# Shaping a nanobody against a DUF5659 protein

The target, a DUF5659 domain-containing protein from Eubacteriales, presented a site made mostly of β-strands, where aromatic rings lay among lysines and an arginine. Such a surface poses a mixed chemical problem: a binder must cover the nonpolar groups while giving new partners to the charges and backbone groups that it takes out of water.

All structures and binding outcomes here were computed predictions, with no experiment behind them.

Target sequence: MGNSKYFYCYSYKLMCFLKSYGFRYVFKGKNSNSKSTYYAFKKSVDLDNVIILWNTIKYKLKEHKE

Starting nanobody: QVQLVESGGGLAKPGGSLRLSCVATGTSNPIGLMGWYRQAPGKDRELVAEIDNDRDTDYADSVKGRFTISRDDAKNAVYLQMSDLKSEDTAVYYCNIYVEVIRGGQIDLEEYWGQGTRVTVSS

Here is the predicted structure of the unmutated complex.
């Protein structure tokens, strides 16, 4: 996380995961340099916890498959 | 300076209709999520409806099927069509928007609120 009030999500799958937990992005935009789509979410403790959960699940699934 | 000008409030009878408008002035930057909130006397401000810049919408359960949110990006405007009005819809309605900005070469967002427009529903 940076000092910004917003989390800039470049992963469509993570965006969908966050939406399934009741979070809504406040802006959908395109990074002019990378041309990647981003979804800006307001930071909160609850958002951070769900991102940690996402990363934990992804890591555990990769570790289990290997 | 970004300013939000709300209009369309007023007095209505139960079962009636009103259309709220909110126009953002003072920016040419892209507008993201736009929404309407309301606050009745002695109650907390609550979300009524919102529409993002991908046109996806969300509504409070109490207004689903009765209210419709829409936006016009050419006018920097968001609208709330209120139908089948009930006395419990009586409140001050506030417009809320997010605007993309660039600060020091970095993407950021600014949040703005309108001053409110009063809706009164009474027989």
């Amino acid at each position: 996380m940076g000092n910004s009030k917003y989390f800039y999500c470049y992963s469509y799958k993570l965006m969908c995961f966050l939406k399934s937990y009741g979070f809504r992005y406040v802006f959908k935009g395109k990074n002019s340099n990378s041309k990647s789509t981003y979804y800006a979410f307001k930071k909160s403790v609850d958002l951070d916890n769900v991102i940690i959960l996402w990363n934990t699940i992804k890591y555990k699934l990769k570790e289990h498959k290997e | 300076q970004v300013q939000l000008v709300e209009s369309g409030g007023g007095l209505a009878k139960p079962g009636g209709s009103l259309r709220l408008s909110c126009v953002a002035t003072g920016t040419s930057n892209p507008i993201g999520l736009m929404g309407w909130y309301r606050q009745a006397p002695g109650k907390d401000r609550e979300l009524v409806a919102e529409i993002d810049n991908d046109r996806d919408t969300d509504y409070a359960d109490s207004v689903k099927g009765r209210f419709t949110i829409s936006r016009d990006d050419a006018k920097n405007a968001v609208y709330l069509q209120m139908s089948d009005l009930k006395s419990e819809d009586t409140a001050v309605y506030y417009c809320n928007i997010y605007v993309e900005v660039i600060r020091g070469g970095q993407i950021d967002l600014e949040e703005y609120w309108g001053q409110g427009t009063r809706v009164t529903v009474s027989s």

Residues are numbered sequentially along each chain, without an antibody numbering scheme. In the starting model, the nanobody's first binding loop, CDR1, lay against target Arg24, Val26 and Phe27. The acidic CDR2 met target Lys19, Arg24 and Lys28, while CDR3 covered a patch including target Tyr6, Tyr8, Phe27 and Tyr38. A script chose the substitutions and made each variant from the incumbent, the best design up to that point.

## 1. Positions 54 and 98

The binder received tyrosine in place of Asp54 and arginine in place of Tyr98. Asp54 had formed a salt bridge with target Lys28, and Tyr98 had rested against target Tyr6, Val26 and Lys42. The prediction classed this variant as strongly affinity-reducing, and the starting design stayed. No reliable complex emerged. Removing a salt bridge and placing a positive charge near a lysine were both plausible causes.

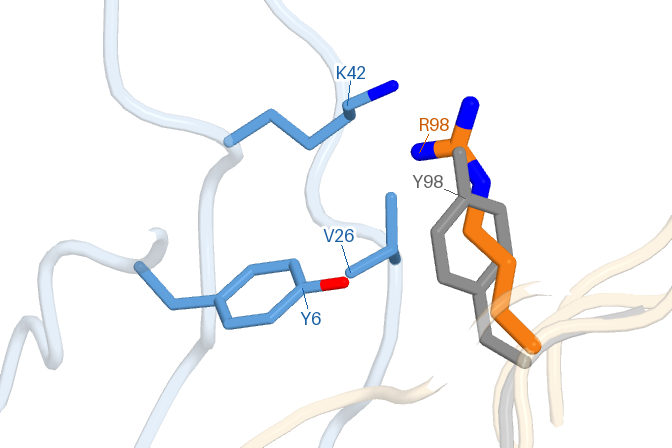
Arginine (orange) in place of binder Tyr98 (gray), overlaid on the earlier pose, with target Tyr6, Val26 and Lys42 in blue. Throughout, dashed lines are the polar contacts of just the one model drawn; the text counts only contacts that most of the models share.

## 2. Positions 50 and 98

This variant carried tyrosine in place of Glu50, a salt-bridge partner of target Arg24, and lysine in place of Tyr98, which touched target Tyr6, Val26 and Lys42. It showed a large predicted affinity loss and was dropped. Its position on the target was uncertain, though both substitutions moved its charge in the positive direction, probably a poor match for a basic surface.

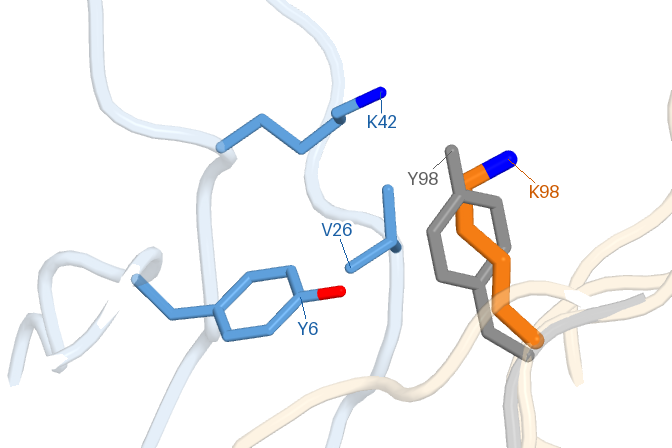
Lysine in place of binder Tyr98, overlaid on the earlier pose beside target Tyr6, Val26 and Lys42.

## 3. Positions 32 and 98

Glutamate went in place of binder Gly32, which only grazed target Val26 and Phe27, and leucine in place of Tyr98, another neighbor of that valine. Against the incumbent, the variant was predicted to be far worse and was discarded. Without a dependable model, crowding by the glutamate could not be distinguished from loss of the aromatic ring.

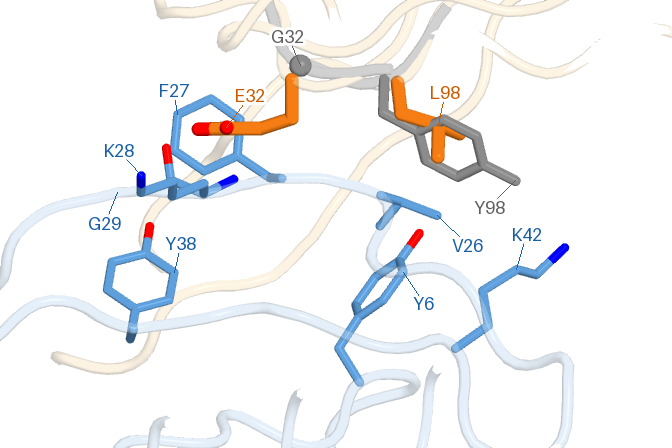
Leucine in place of binder Tyr98 and glutamate in place of Gly32, overlaid on the earlier pose near target Tyr6, Val26, Phe27 and Lys42.

## 4. Positions 50 and 52

The binder took asparagine in place of Glu50 and threonine in place of Asp52. Both acids had formed salt bridges with target Arg24, and Asp52 also touched target Tyr25. The pair was classed as affinity-enhancing in the prediction, and this variant became the incumbent.

Asn50 hydrogen-bonded to target Arg24, and Thr52 kept the contact with target Tyr25. The arginine lost its packing with binder Leu33 but gained a salt bridge with binder Asp56 and contact with Asp58, while binder Asp54 settled against target Tyr25. Thinning a crowded cluster of acids may have let those remaining find better positions, although neither substitution could be credited alone.

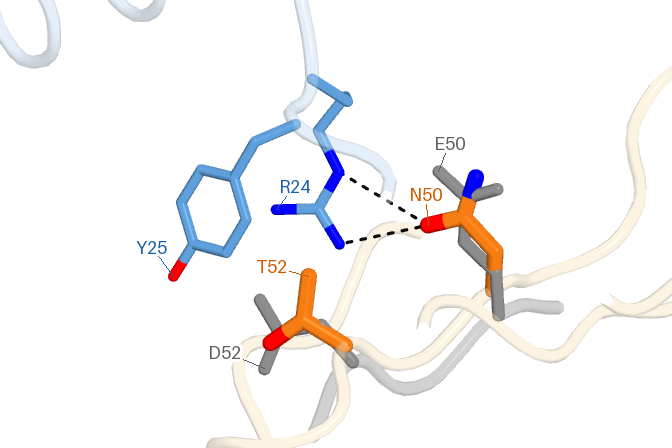
Threonine in place of binder Asp52 and asparagine in place of Glu50, with target Arg24 and Tyr25.

## 5. Positions 98 and 109

Next came leucine in place of binder Tyr98 and asparagine in place of Leu109. Tyr98 had touched target Tyr6 and Val26, while Leu109 lay against target Tyr6 and Phe27 and made a backbone hydrogen bond to the former. A large predicted affinity loss left the incumbent in place. No trustworthy bound arrangement was found, perhaps because both substitutions reduced the cover over one nonpolar patch.

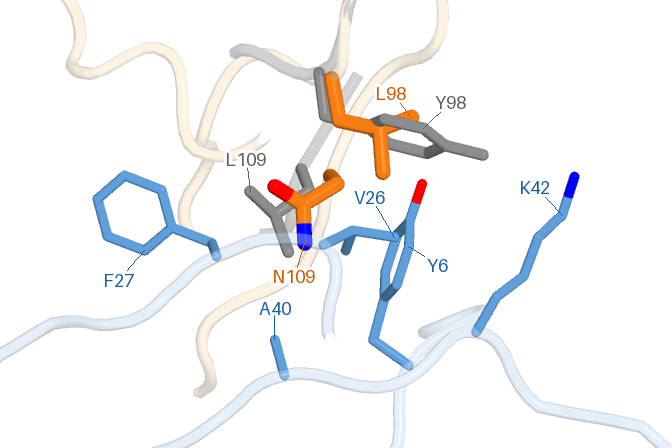
Asparagine in place of binder Leu109 and leucine in place of Tyr98, overlaid on the earlier pose near target Tyr6, Val26 and Phe27.

## 6. Position 107

The sole substitution was glycine in place of binder Ile107, which had leaned on target Tyr8 and Tyr38 and hydrogen-bonded to Tyr8 through its backbone. The variant was predicted to be better than the incumbent and replaced it.

The Gly107 backbone now bonded to both tyrosines. Binder Gly105 gained a backbone-to-backbone hydrogen bond with target Ser32, and binder Gln106 gained packing against target Tyr8 and a hydrogen bond to Tyr10. Glycine permits backbone angles that isoleucine disfavors, so giving up a side chain probably let this stretch of CDR3 fit more closely.

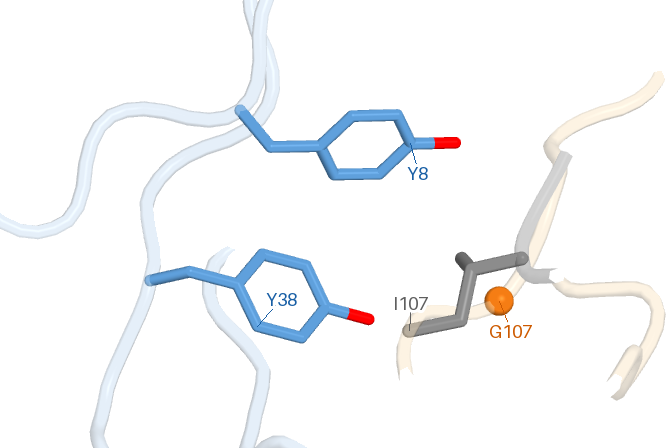
Glycine in place of binder Ile107, with target Tyr8 and Tyr38.

## 7. Positions 53 and 98

Serine went in place of binder Asn53, which touched target Phe27 and hydrogen-bonded to the backbone of Lys28. Isoleucine went in place of Tyr98, whose packing was now confined to target Val26. The prediction was strongly affinity-reducing, and neither was kept.

Ile98 still reached the valine, but Ser53 only brushed target Tyr25 and Lys28. Other CDR2 contacts disappeared, including the salt bridge from binder Asp56 to target Lys19. The shorter serine may have loosened that loop, though either substitution could have contributed.

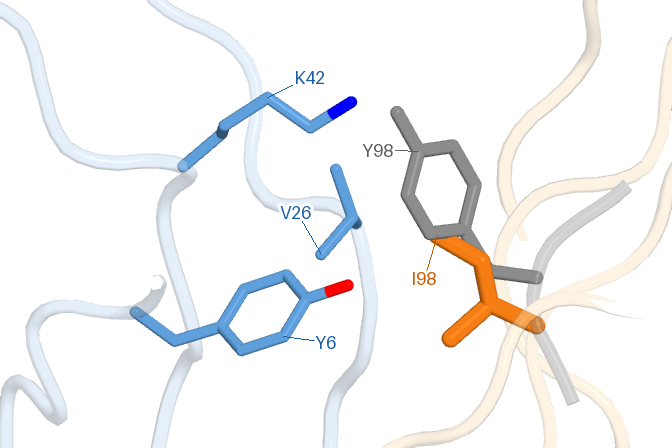
Isoleucine in place of binder Tyr98, with target Tyr6, Val26 and Lys42.

## 8. Position 98

Methionine was tried alone in place of binder Tyr98, the neighbor of target Val26. The result was a large predicted affinity loss, so tyrosine stayed.

Methionine still touched the valine, and the contacts did not explain the loss. The rigid aromatic ring may have supported the shape of CDR3. Whatever the mechanism, replacing Tyr98 was costly by itself, so the earlier pairs involving it said little about their other substitutions.

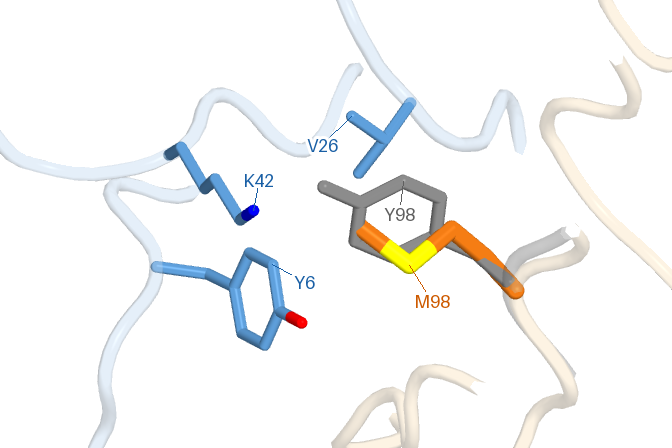
Methionine in place of binder Tyr98, with target Tyr6, Val26 and Lys42.

## 9. Positions 53 and 106

Two binder amides became acids: aspartate in place of Asn53, which contacted target Phe27 and Lys28, and glutamate in place of Gln106, which lay among target Tyr8, Tyr10 and Tyr38. The variant was computed to be far worse than the incumbent and was set aside.

Asp53 kept the hydrogen bond to the target Lys28 backbone but lost the phenylalanine contact, whereas Glu106 retained the glutamine's contacts. Stripping water from charged groups beside aromatic rings could have been costly at either position.

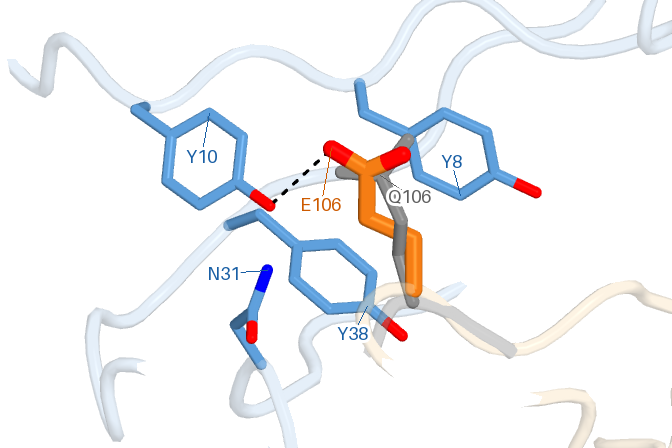
Glutamate in place of binder Gln106, with target Tyr8, Tyr10, Asn31 and Tyr38.

## 10. Positions 51 and 109

The binder received valine in place of Ile51, which scarcely reached target Arg24, and glutamine in place of Leu109, which covered target Tyr6 and Phe27. Predicted to be strongly affinity-reducing, the variant went no further. It could not be placed reliably on the target. As in variant 5, a polar amide facing aromatic rings was a reasonable suspect, but again it was not isolated.

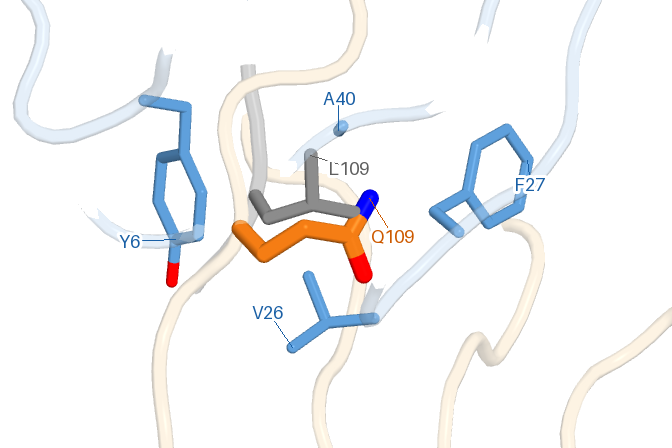
Glutamine in place of binder Leu109, with target Tyr6, Val26, Phe27 and Ala40.

## 11. Positions 54 and 56

This variant had tyrosine in place of Asp54 and glycine in place of Asp56. Asp54 had hydrogen-bonded to target Tyr25 and paired with Lys28, while Asp56 bridged target Lys19 and Arg24. The predicted affinity loss was large, and both aspartates stayed.

Tyr54 merely rested on target Lys28, Gly56 made little contact, and binder Asn50 lost its hydrogen bond to target Arg24. Removing the salt bridges to this basic patch was the likely cause.

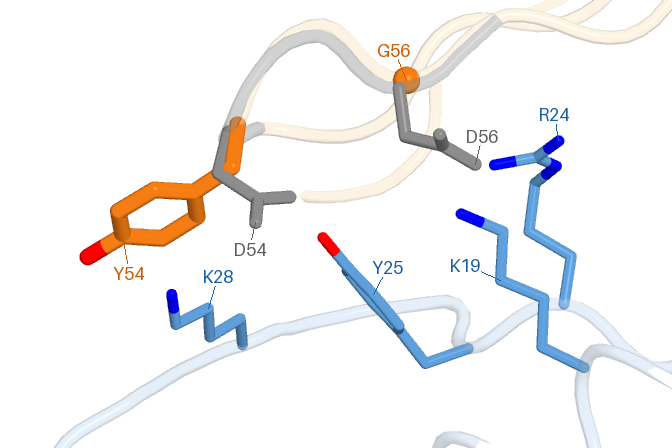
Tyrosine in place of binder Asp54 and glycine in place of Asp56, with target Lys19, Arg24, Tyr25 and Lys28.

## 12. Positions 52 and 106

Aspartate returned in place of binder Thr52, which touched target Tyr25, together with glutamate in place of Gln106, beside target Tyr8, Tyr10 and Tyr38. Compared with the incumbent, the variant was predicted to be worse and was not retained.

Glu106 preserved the existing contacts. Asp52 gained a salt bridge to target Arg24 and a hydrogen bond to Tyr25, but binder Asn50 lost its bond to that arginine and Asp54 lost its hold on that tyrosine. The new acid may have competed with its neighbors for partners.

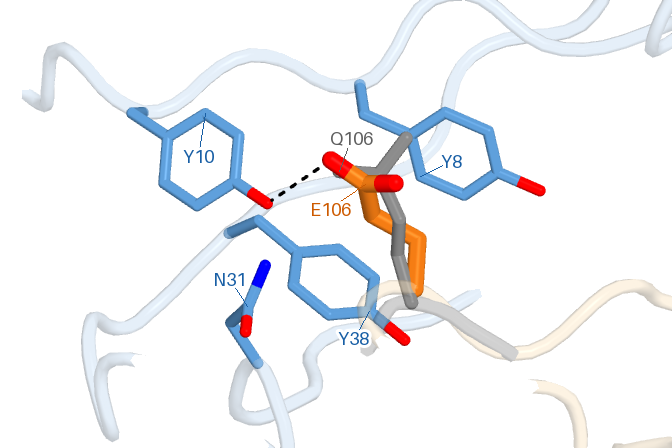
Glutamate in place of binder Gln106, with target Tyr8, Tyr10, Asn31 and Tyr38.

## 13. Positions 31 and 105

Arginine went in place of binder Ile31, which skimmed target Phe27, and glutamate in place of Gly105, whose backbone bonded to that of target Ser32. The computed classification was affinity-reducing, and the incumbent stood.

Arg31 remained peripheral. Glu105 kept the backbone bond and added packing and a hydrogen bond with target Asn33, while binder Asp56 lost its backbone bond to target Arg24. These mixed changes offered no clear explanation.

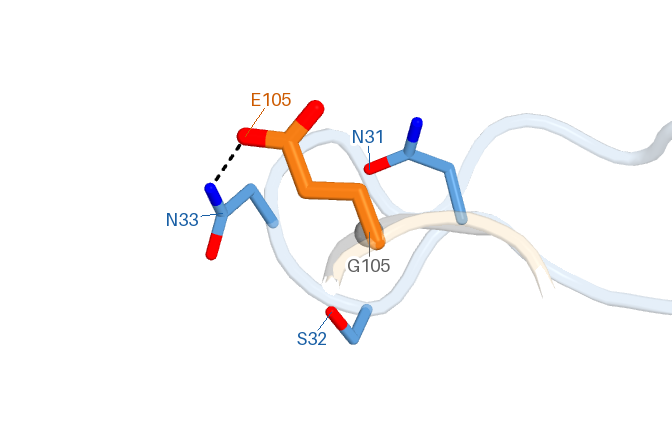
Glutamate in place of binder Gly105, with target Asn31, Ser32 and Asn33.

## 14. Positions 52 and 57

Aspartate in place of binder Thr52, against target Tyr25, was paired with serine in place of Thr57, at the fringe of target Arg24. The variant gave a predicted affinity loss and was dropped.

Ser57 stayed marginal. Asp52 again engaged target Arg24 and Tyr25, while binder Asp54 lost the tyrosine and Asp58 the arginine. The resemblance to variant 12 suggested that another acid here disturbed the surrounding network.

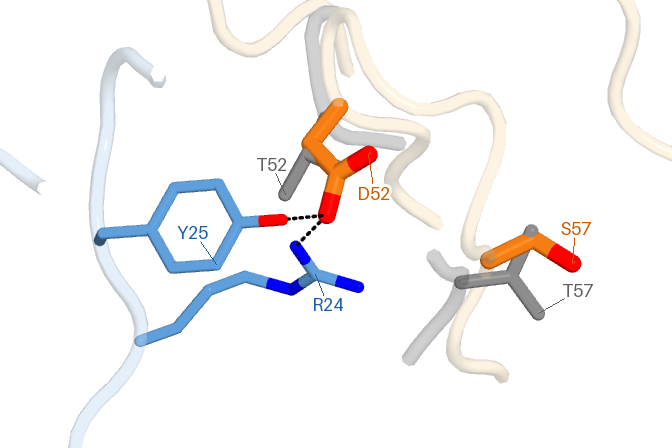
Aspartate in place of binder Thr52 and serine in place of Thr57, with target Arg24 and Tyr25.

## 15. Position 52

Methionine alone went in place of binder Thr52, which rested on target Tyr25. It was predicted to be far worse than the incumbent, so threonine remained.

Met52 spread along the target from Arg24 to Lys28. Meanwhile, binder Asn50 lost its hydrogen bond to target Arg24, binder Asn53 its contact with target Phe27, and binder Asp54 its packing against target Tyr25. The longer side chain apparently gained its reach by displacing more useful interactions.

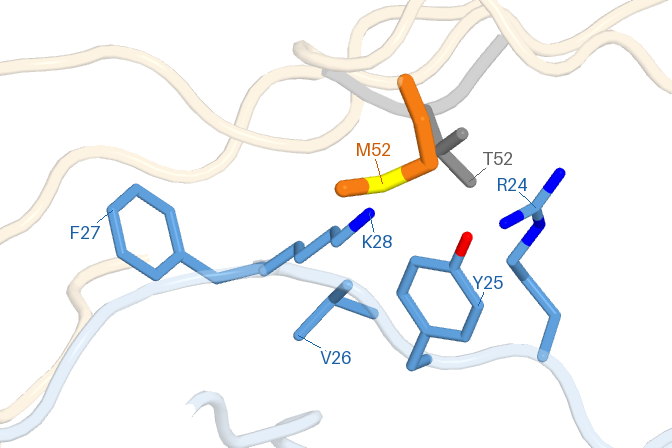
Methionine in place of binder Thr52, with target Arg24 through Lys28.

## 16. Positions 98 and 104

The binder took asparagine in place of Tyr98, beside target Val26, and isoleucine in place of Gly104, whose backbone bonded to target Ser32. The prediction classed the pair as strongly affinity-reducing, and it was discarded.

Asn98 still touched the valine, as binder Leu109 now did, but Ile104 lacked the backbone bond. Losing the tyrosine could have sufficed, and a branched residue may also have strained the glycine-rich loop.

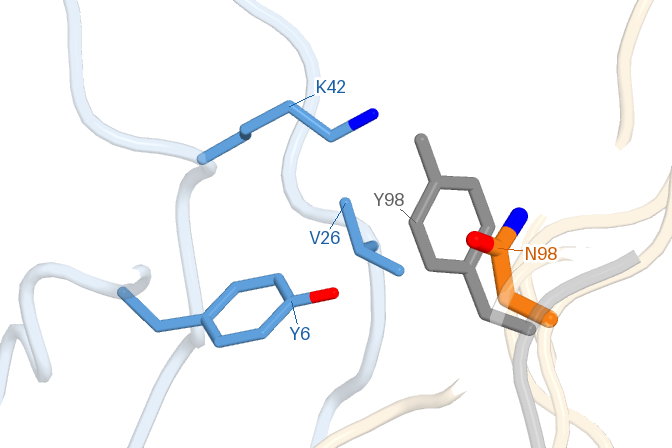
Asparagine in place of binder Tyr98, with target Tyr6, Val26 and Lys42.

## 17. Positions 52 and 98

This variant combined aspartate in place of Thr52 with arginine in place of Tyr98, changing residues that touched target Tyr25 and Val26, respectively. A large predicted affinity loss followed, and the incumbent stayed. There was no credible complex to inspect, but the result agreed with every earlier replacement of Tyr98.

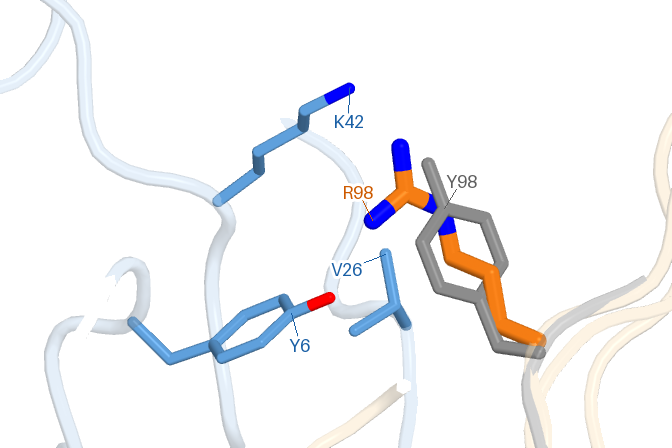
Arginine in place of binder Tyr98, overlaid on the earlier pose beside target Tyr6, Val26 and Lys42.

## 18. Positions 57 and 109

Serine went in place of binder Thr57, which hardly met target Arg24, and phenylalanine in place of Leu109, which lay on target Tyr6 and Phe27. The variant was predicted to be better than the incumbent, and both substitutions were carried forward.

Phe109 kept those contacts and the backbone bond to target Tyr6, and also reached target Val26 and Ala40. Binder Gly105 gained a backbone bond to target Asn31, while binder Gln106 lost contact with target Tyr38. Since Ser57 remained peripheral, fuller coverage of the nonpolar patch was the likelier explanation, though phenylalanine was never tested alone.

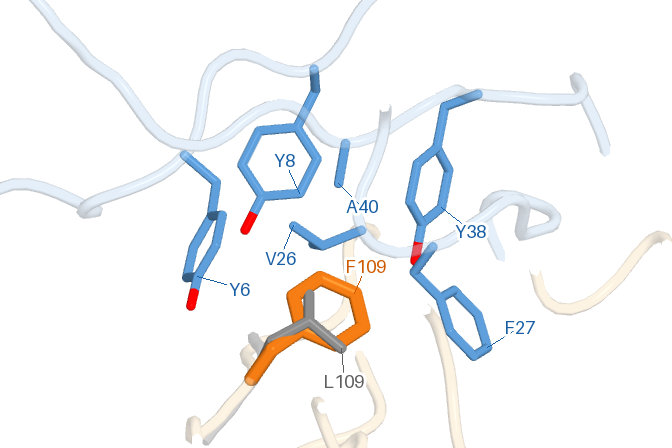
Phenylalanine in place of binder Leu109, with target Tyr6, Val26, Phe27 and Ala40.

## 19. Positions 52 and 54

The binder received phenylalanine in place of Thr52 and leucine in place of Asp54. Both old residues had hydrogen-bonded to target Tyr25, and Asp54 also paired with target Lys28. The variant was predicted to be strongly affinity-reducing and was not kept.

Phe52 touched target Tyr25, Phe27 and Lys28, but Leu54 found no stable partner. Binder Asn50 and Asn53 lost their hydrogen bonds to the target. As with methionine, bulk at position 52 probably disrupted the loop, here alongside the loss of a salt bridge.

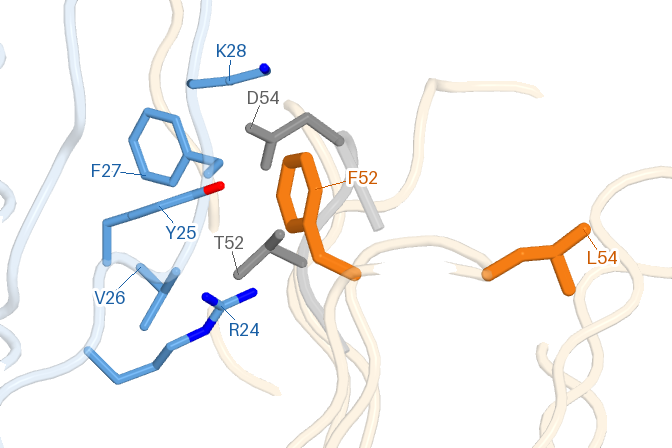
Phenylalanine in place of binder Thr52 and leucine in place of Asp54, with target Arg24 through Lys28.

## The resulting design

Variant 18 was the best overall, with a confidently modelled interface and a far better predicted outcome than the starting design. Its substitutions left Asn50, Thr52, Ser57, Gly107 and Phe109 in the binder.

Final nanobody: QVQLVESGGGLAKPGGSLRLSCVATGTSNPIGLMGWYRQAPGKDRELVANITNDRDSDYADSVKGRFTISRDDAKNAVYLQMSDLKSEDTAVYYCNIYVEVIRGGQGDFEEYWGQGTRVTVSS

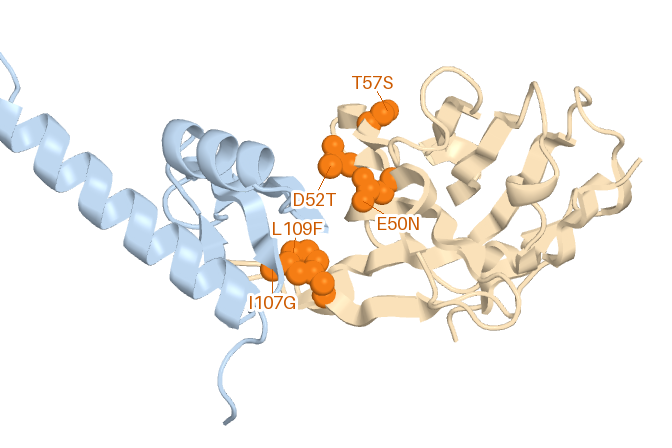
The whole final complex, with the target pale blue, the binder pale orange and side chains that differ from the start as orange spheres.

## What this target wants from a binder

The predictions favored aromatic cover over target Tyr6, Val26, Phe27 and Ala40, supplied by binder Tyr98 and Phe109. Every variant lacking Tyr98 fared far worse, although no other aromatic residue was tried there. Both pairs that put a polar amide at position 109 also fared far worse.

Against target Lys19, Arg24 and Lys28, they favored acids at binder positions 54 and 56, supported by compact, neutral polar residues at 50, 52 and 53. Near target Tyr8, Tyr38 and Ser32, they favored backbone hydrogen bonds from binder glycines at 104, 105 and 107, with neutral Gln106 lying against target Tyr8 and Tyr10. Of those glycines, only position 107 was tested alone.

The changes to avoid, by these predictions, were replacing Tyr98 with a nonaromatic residue, making position 109 polar, removing the acids at 54 and 56 together, and putting bulk or, probably, another acid at 52. A side chain that touched more of the target could still give a poorer design when its neighbors lost their own partners.